# Mutating a minibinder against the ATP synthase epsilon chain

The target, the ATP synthase epsilon chain of Clostridium kluyveri: MAEVLKLTILTPDREFYKGEVLEVITDSIQGNITILPGHMPLITTLKSTDTRIVEKSGKELKAFTSNGILEIKNNELKILCDVCEWPGEIDLKRAEEAKKRAEQRLAHKDGIDVKRAQLALNRALARINLLK

The starting 90-residue binder: MTEEELKKLEEVVKKYKGWSEREKEMVEIFLRILKKSIDNEEGLDSFLTFLVNQAPEDKEIMEVIKEMGFNPEEFLRSYYEGDYEDYFAD

Predicted starting complex, target first:
């Protein structure tokens, strides 16, 4: 019997996705990860990225998922993010503006939180790259 | 973040009564991650982002965040979306 993951992606405001899937590819603080049925229990922190989902049908989906948490156990996969967006929900203009702001802050490191500027840049790049 | 800071943060977070059931689950998971790795900067950033946007009215949580050396205004969703608004007006 072929096994599936029961994927739920949540933000505080909505249930972004729920379904049976074959594979999820995303990016953790430990590097890019692929979750398949039978994956050992894991809880980890996610980076902003384009998360790829392969549904049971074989259909592939891509979504922007912000920094968050991944938990997998007993083939139940939960992704909890502050913001998640489908490609059609992404405002490319705002993402490009956010990229420029982060780049300017990083170029002039005086009086800024470098870590937070870097996170903002990564988030903007993930949105922009998802649409390419 | 120190162990004492995490303990203090956990205390004020668990005291807040405004969590939905979904938010309670998220809080539990955030705390588990940080207890496993107190130096997890991205995990802490994600948790503080969650707290500021989902419980902005709780003064005890905001005070602990400030005591940890963070400015809550920088974690507001409007900051990440390119518009800045003052959610902590007096």
């Amino acid at each position: 019997m072929a096994e599936v993951l029961k994927l739920t992606i949540l933000t505080p405001d909505r249930e972004f996705y729920k379904g049976e899937v074959l594979e999820v590819i995303t990016d953790s603080i430990q590097g890019n990860i692929t979750i398949l049925p039978g994956h050992m229990p894991l809880i980890t922190t996610l980076k902003s990225t384009d998360t790829r989902i392969v549904e049971k049908s074989g259909k592939e989906l891509k979504a922007f998922t912000s920094n968050g948490i991944l938990e997998i156990k007993n083939n139940e996969l939960k992704i909890l993010c502050d913001v998640c967006e489908w490609p059609g929900e992404i405002d490319l203009k705002r993402a490009e503006e956010a990229k420029k702001r982060a780049e300017q802050r990083l170029a002039h490191k005086d009086g800024i939180d470098v870590k937070r500027a870097q996170l903002a840049l990564n988030r903007a790049l993930a949105r922009i790259n998802l649409l390419k | 973040m120190t162990e004492e800071e995490l303990k203090k943060l956990e205390e004020v977070v668990k005291k807040y009564k405004g969590w939905s059931e979904r938010e309670k689950e998220m809080v539990e998971i955030f705390l588990r991650i940080l207890k496993k790795s107190i130096d997890n900067e991205e995990g802490l950033d994600s948790f503080l982002t969650f707290l500021v946007n989902q419980a902005p009215e709780d003064k005890e949580i905001m005070e602990v965040i400030k005591e940890m050396g963070f400015n809550p205004e920088e974690f507001l969703r409007s900051y990440y979306e390119g518009d800045y608004e003052d959610y902590f007006a007096d």

The site has two parts. One is a patch of target strands and loops, including Leu10, Pro12, Ile43, Ile69 and Leu80, faced mainly by the binder's second helix. The other is a helical surface rich in lysine and arginine, faced by the binder's third and fifth helices.

All structures and outcomes here are computed, and none has been checked by experiment. Each mutant is built from and compared with the parent, the best design so far.

## Glycine 43 to glutamate

Does glycine 43 to glutamate weaken predicted binding? No, it looks unaffected. Glycine in this third-helix position only grazes the target's Thr45, and glutamate just brushes Thr45 and Ile43. The binder shifts, trading salt bridges for packing elsewhere, and the parent stays.

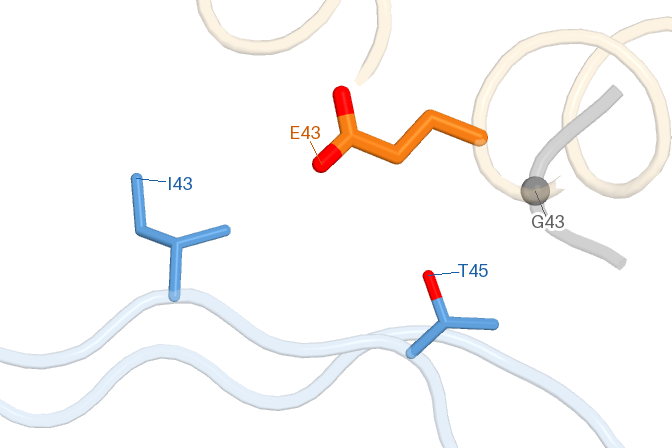
Glycine 43 to glutamate near the target's Ile43 and Thr45, with the old residue gray, the new one orange and the target's residues blue. Dashes in these pictures mark polar contacts in a single prediction; the text follows the consensus of the predictions, so the two can differ.

## Glutamate 41 to valine

If only predicted gains count, does glutamate 41 to valine qualify? It doesn't; modelled binding is flat. Both side chains rest against the target's Lys115, which suggests that the negative charge adds little in this parent.

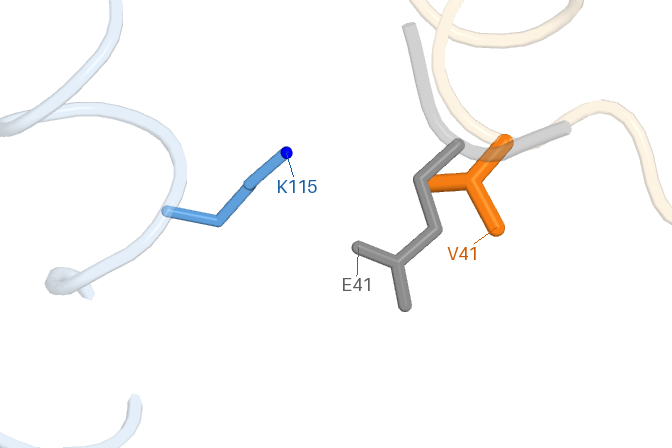
Glutamate 41 to valine, with the target's Lys115.

## Arginine 22 to asparagine

Does arginine 22 to asparagine enhance predicted binding? No, it is essentially unaltered. Arginine, on the second helix, lies against the target's Leu10 and Pro12 and hydrogen-bonds to the Pro12 backbone. Asparagine bonds to the target's Arg14 backbone instead, while the binder's Glu23 meets Pro12, perhaps compensating.

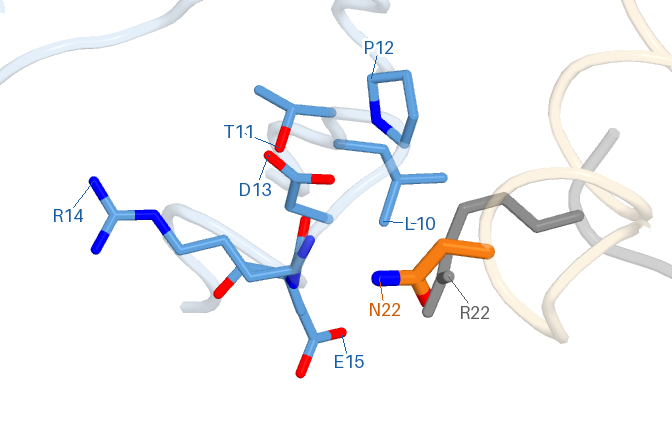
Arginine 22 to asparagine, with target residues Leu10 through Glu15.

## Tyrosine 80 to phenylalanine

Does tyrosine 80 to phenylalanine weaken predicted binding? No, it strengthens it, and this mutant becomes the parent. On the fifth helix, tyrosine contacts the target's Arg123, whereas phenylalanine also reaches Leu119 and Ala120. Without its hydroxyl, the ring may settle more easily on these nonpolar neighbours in this pose. The binder's Glu41 and Asp45 also gain salt bridges to the target's Lys115.

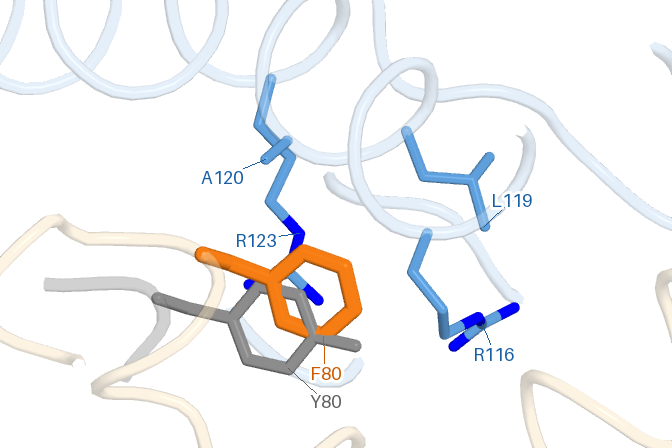
Tyrosine 80 to phenylalanine, with the target's Arg116, Leu119, Ala120 and Arg123.

## Asparagine 40 to serine, glutamate 81 to glycine, glutamate 85 to leucine

With a budget only for predicted improvements, does this triple mutant qualify? It doesn't; computed binding drops sharply. Serine loses asparagine's hydrogen bond to the target's Thr45, glycine gives up salt bridges to the target's Arg123 and Arg127, and leucine makes almost no contact. The lost polar pairings are plausible causes, but no one mutation can be blamed.

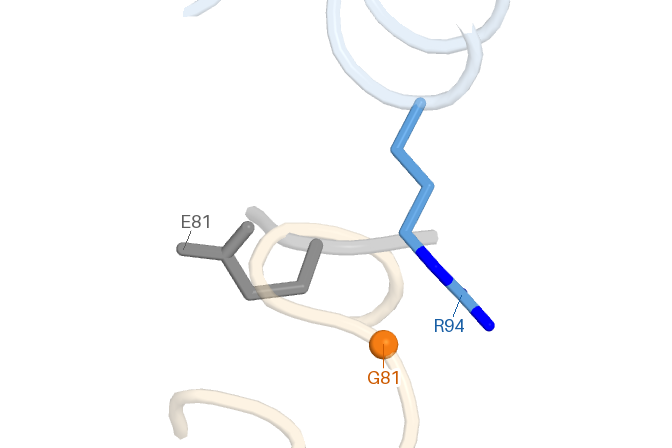
Glutamate 81 to glycine near the target's Arg94, with the old binder laid onto the new pose.

## Arginine 32 to threonine, threonine 49 to glutamate, aspartate 83 to lysine

Do these three mutations enhance predicted binding? No, they greatly reduce it, and the mutant cannot be placed reliably on the target. In the parent, Arg32 pairs with the target's Glu71, Thr49 touches the target's Asp82, and Asp83 pairs with the target's Arg94. Judging from that structure alone, the mutations could remove one attraction and create two repulsions.

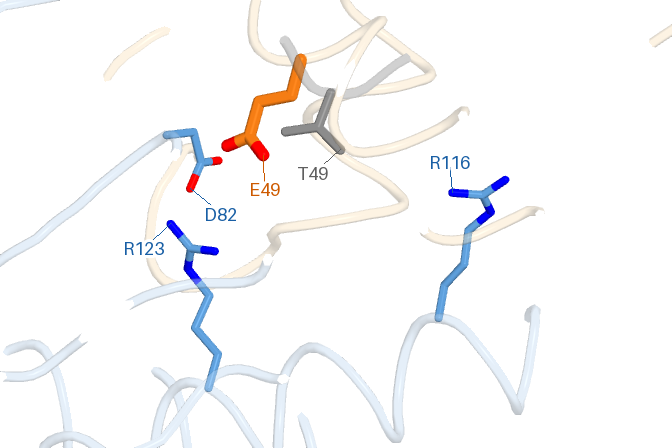
Threonine 49 to glutamate, with the target's Asp82, Arg116 and Arg123.

## Serine 46 to threonine, asparagine 53 to isoleucine, glutamate 81 to aspartate

Does this combination weaken predicted binding? Yes, severely. Threonine loses serine's hydrogen bond to the target's Asn67, and isoleucine finds no lasting partner. Position 81 switches from the target's Arg123 and Arg127 to Arg101 and Arg105. The whole binder moves, and its Arg22 loses the bond to the target's Pro12 backbone, so the cost may be spread widely.

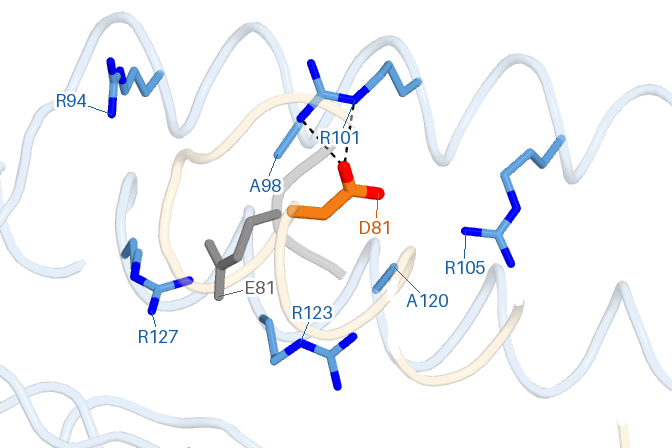
Glutamate 81 to aspartate, with target residues including Arg101, Arg105, Arg123 and Arg127.

## Isoleucine 33 to leucine

If the bar is a predicted gain, does isoleucine 33 to leucine qualify? It qualifies; modelled binding goes up, giving a new parent. Both residues sit against the target's Ile43, Thr44 and Ile69. Nearby, the binder's Ile29 and Phe30 gain contacts with the target's Lys78 and Leu80, respectively, though some others lapse. Leucine's shape may seat the second helix better.

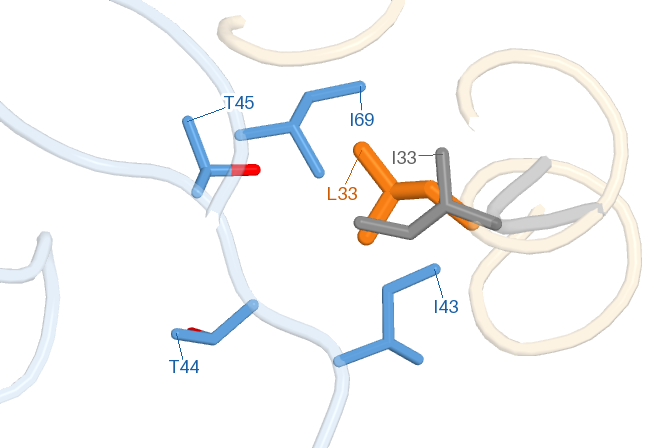
Isoleucine 33 to leucine, with the target's Ile43, Thr44, Thr45 and Ile69.

## Arginine 32 to glutamine

Does arginine 32 to glutamine enhance predicted binding? No, it reduces it. Neutral glutamine touches the target's Ile43 but cannot replace arginine's salt bridge to Glu71. Packing also loosens along the second helix, suggesting that the charge pair helps hold it in place.

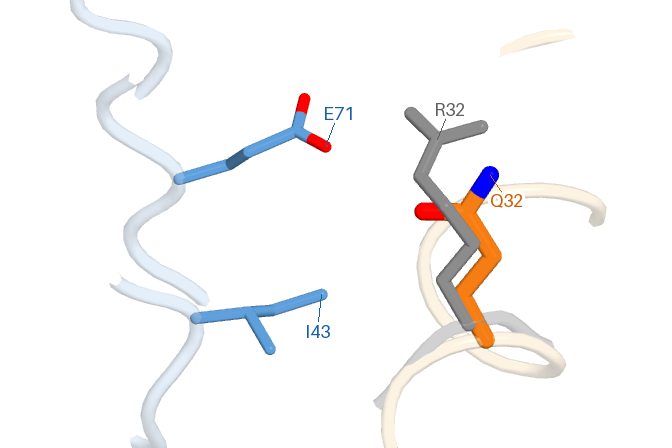
Arginine 32 to glutamine, with the target's Ile43 and Glu71.

## Arginine 22 to tyrosine

Does arginine 22 to tyrosine weaken predicted binding? Yes, it does. In this parent, arginine hydrogen-bonds to the target backbone at Thr11, Pro12 and Asp13. Tyrosine packs against that loop but bonds to the target's Cys81 backbone instead. The pose shifts and the binder's Met26 loses its hold on the loop, so the ring may be displacing a useful neighbour.

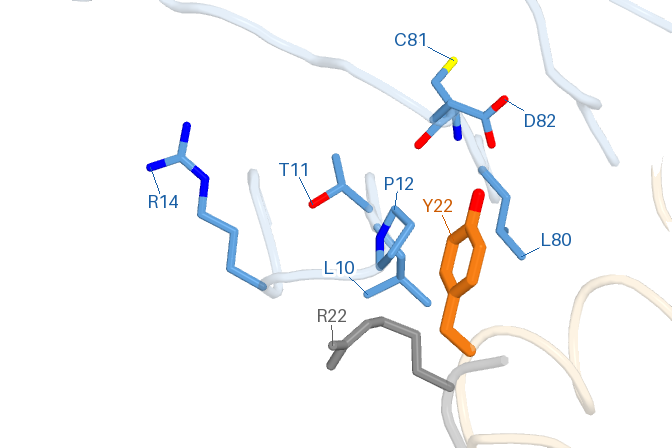
Arginine 22 to tyrosine, with target residues including Leu10, Pro12, Leu80 and Cys81.

## Leucine 33 to methionine

Does leucine 33 to methionine qualify as a predicted improvement? It doesn't; computed binding goes down. Methionine keeps the target's Ile43 and Ile69 but loses Thr44. Its slender, flexible chain probably fills this spot less well.

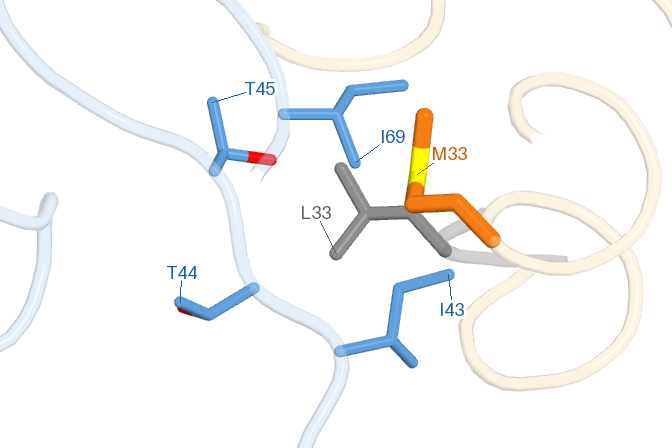
Leucine 33 to methionine, with the target's Ile43, Thr44, Thr45 and Ile69.

## Glutamine 54 to lysine

Does glutamine 54 to lysine enhance predicted binding? No, it reduces it dramatically. Lysine, on the third helix, keeps glutamine's contact with the target's Pro12 and adds a salt bridge to Asp13. These contacts don't explain the drop, a reminder that an extra charge pair guarantees nothing.

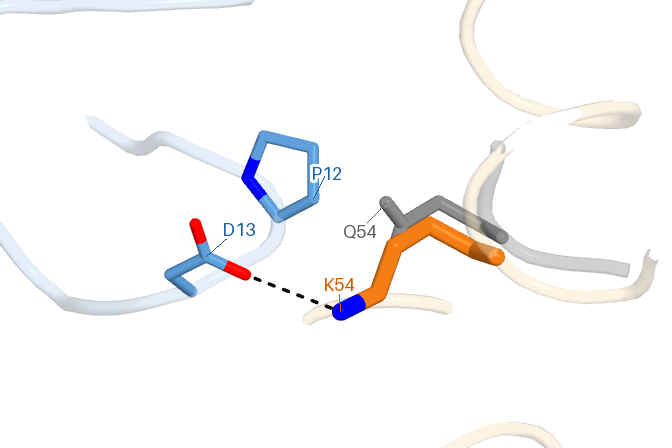
Glutamine 54 to lysine, with the target's Pro12 and Asp13.

## Leucine 33 to phenylalanine

Does leucine 33 to phenylalanine weaken predicted binding? No, it looks about the same, and leucine stays. The ring keeps leucine's partners and adds the target's Thr45, but the pose shifts and the binder's Asn40 loses its hydrogen bond to that threonine. Gain and loss may cancel.

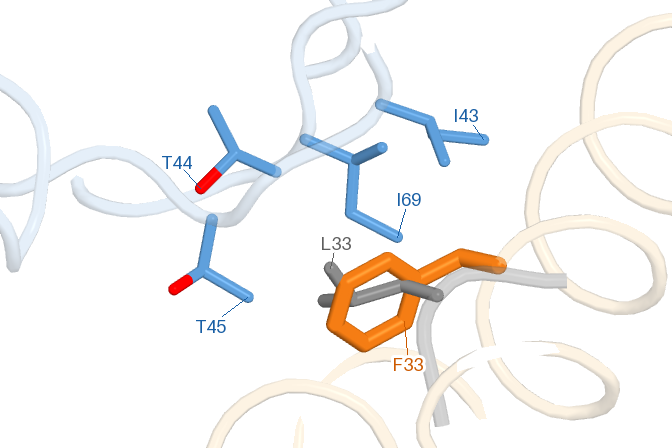
Leucine 33 to phenylalanine, with the target's Ile43, Thr44, Thr45 and Ile69.

## Arginine 77 to threonine

If only predicted gains earn a place, does arginine 77 to threonine qualify? It doesn't; modelled binding falls. Arginine reaches from the fifth helix to form a salt bridge with the target's Asp82. Short, neutral threonine makes no stable contact, which likely accounts for the loss.

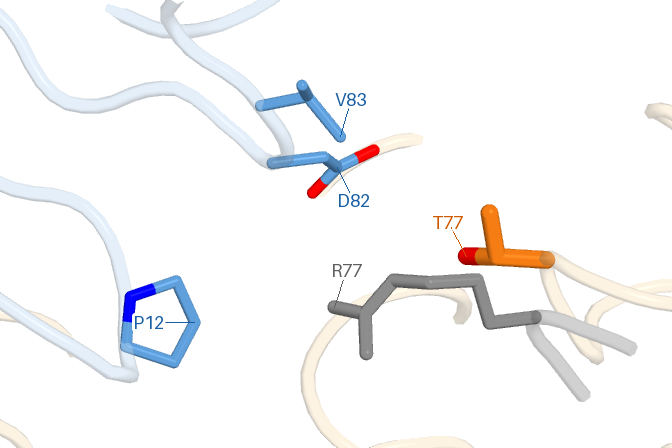
Arginine 77 to threonine, with the target's Pro12, Asp82 and Val83.

## Serine 46 to asparagine, threonine 49 to valine, glutamate 81 to aspartate

Does this triple mutant enhance predicted binding? Yes, it does, and it becomes the parent. Serine and threonine only skimmed the target in the outgoing parent. Now asparagine lies against the target's Asn67 and hydrogen-bonds to the Gly68 backbone, while valine packs against the target's Asp82. Aspartate keeps the bridge to the target's Arg123 and adds Arg127, despite the like charge of Asp82 nearby.

The credit cannot be divided. The same aspartate appeared in an earlier mutant that fared much worse, so its company seems to matter.

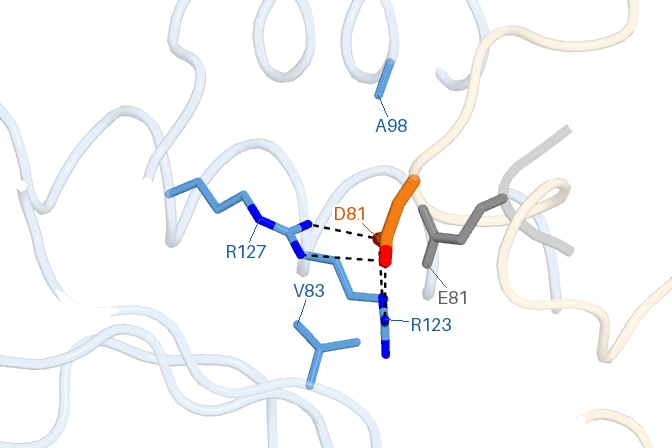
Glutamate 81 to aspartate, with the target's Val83, Ala98, Arg123 and Arg127.

## Phenylalanine 75 to aspartate, arginine 77 to tyrosine, glycine 82 to arginine

Do these mutations weaken predicted binding? Yes, they do. Position 75 loses its packing on the target's Arg116, and position 77 its bridge to the target's Asp82. The new arginine takes over that bridge, but the binder shifts and its Asn46 loses its contacts. Restoring a charge pair from elsewhere apparently cannot offset the combined losses.

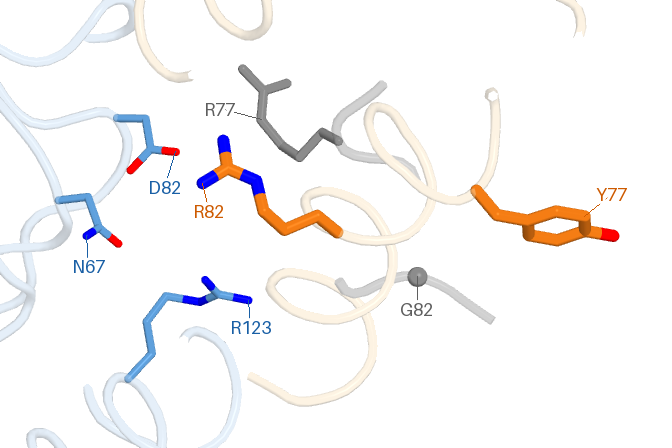
Arginine 77 to tyrosine and glycine 82 to arginine near the target's Asn67, Asp82 and Arg123, with the old binder laid onto the new pose.

## Phenylalanine 80 to tyrosine

Does phenylalanine 80 back to tyrosine qualify as a predicted improvement? It doesn't; computed binding is flat, so phenylalanine stays. In a shifted pose, tyrosine gives up the target's Ala120 and Arg123 but hydrogen-bonds to Arg116. Phenylalanine's earlier advantage therefore seems to depend on the surrounding design.

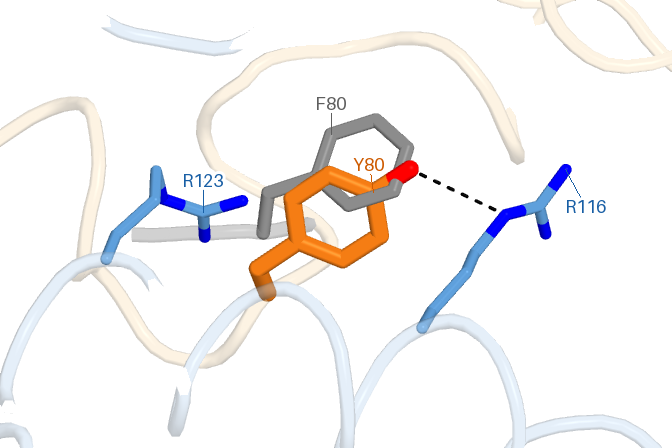
Phenylalanine 80 to tyrosine near the target's Arg116 and Arg123, with the old binder laid onto the new pose.

## Arginine 22 to leucine, tyrosine 79 to tryptophan, aspartate 81 to asparagine

Does this combination enhance predicted binding? No, it reduces it steeply. Leucine still packs around the target's Pro12, but its side chain cannot make arginine's hydrogen bonds. Tryptophan keeps the target's Arg116 and loses Arg105, while neutral asparagine forfeits the bridges to Arg123 and Arg127. Any of these could contribute.

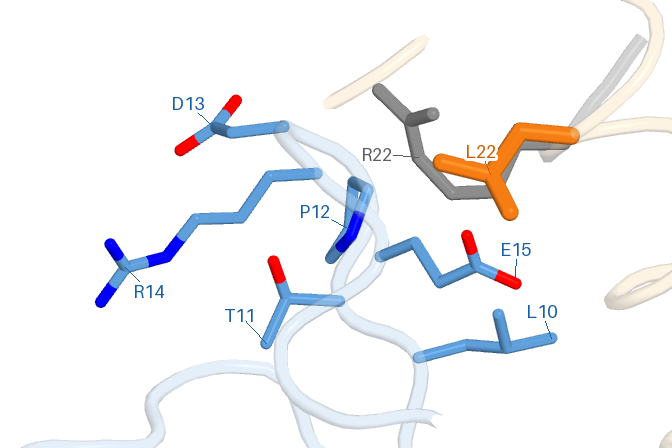
Arginine 22 to leucine, with target residues Leu10 through Glu15.

## Arginine 22 to histidine

Does arginine 22 to histidine weaken predicted binding? Yes, by a wide margin. Histidine keeps the hydrogen bond to the target's Pro12 backbone but loses those to Thr11 and Asp13. Arginine's reach probably matters in this parent, though size alone is no explanation: small asparagine was tolerated in the starting design, where arginine was less engaged.

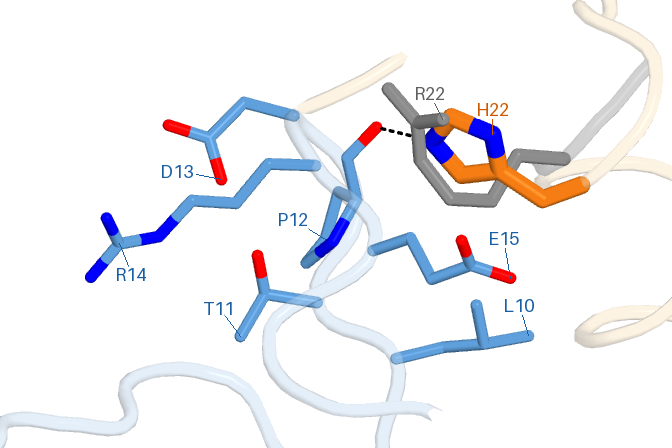
Arginine 22 to histidine, with target residues Leu10 through Glu15.

## The resulting design

The best design overall: MTEEELKKLEEVVKKYKGWSEREKEMVEIFLRLLKKSIDNEEGLDNFLVFLVNQAPEDKEIMEVIKEMGFNPEEFLRSYFDGDYEDYFAD

It carries isoleucine 33 to leucine, serine 46 to asparagine, threonine 49 to valine, tyrosine 80 to phenylalanine and glutamate 81 to aspartate. It is predicted to bind far better than the starting design, with a confidently modelled interface.

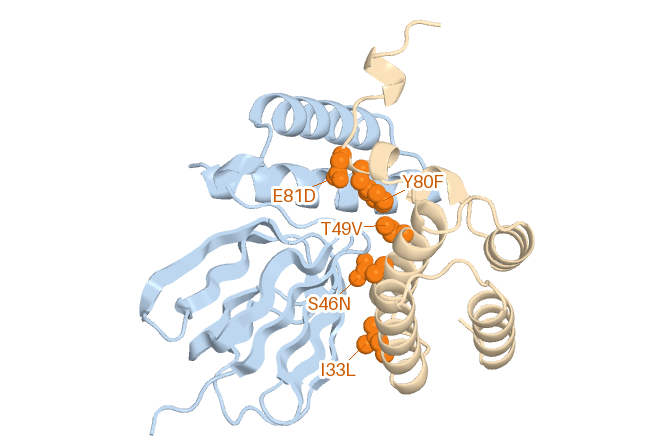
The whole final complex, with the target pale blue, the binder pale orange and the side chains that differ from the start as orange spheres.

## What this target wants from a binder

On the strand patch, the predictions favor nonpolar packing edged by polar anchors. Binder position 33 suits leucine against the target's Ile43, Thr44 and Ile69, with phenylalanine comparable. The binder's Met26, Ile29, Phe30 and Phe50 complete this surface but were never varied. Arginine is favored at binder position 22 for the target's Pro12 loop backbone, at 32 for Glu71 and at 77 for Asp82.

On the basic helices, the predictions favor aromatic rings and acids. Binder position 80 takes phenylalanine or, in the final background, tyrosine. The binder's Asp45, Asp81 and Asp83 pair with the target's lysine and arginines. Between the two surfaces, the binder's Asn46 and Val49 are supported only as a set with Asp81.

The predictions argue against methionine at binder position 33, lysine at 54, histidine or tyrosine at 22, and removing the charge at 32 or 77. Combinations that strip the acid from 81 or reverse the charge at 83 also fare poorly, though those effects are not isolated.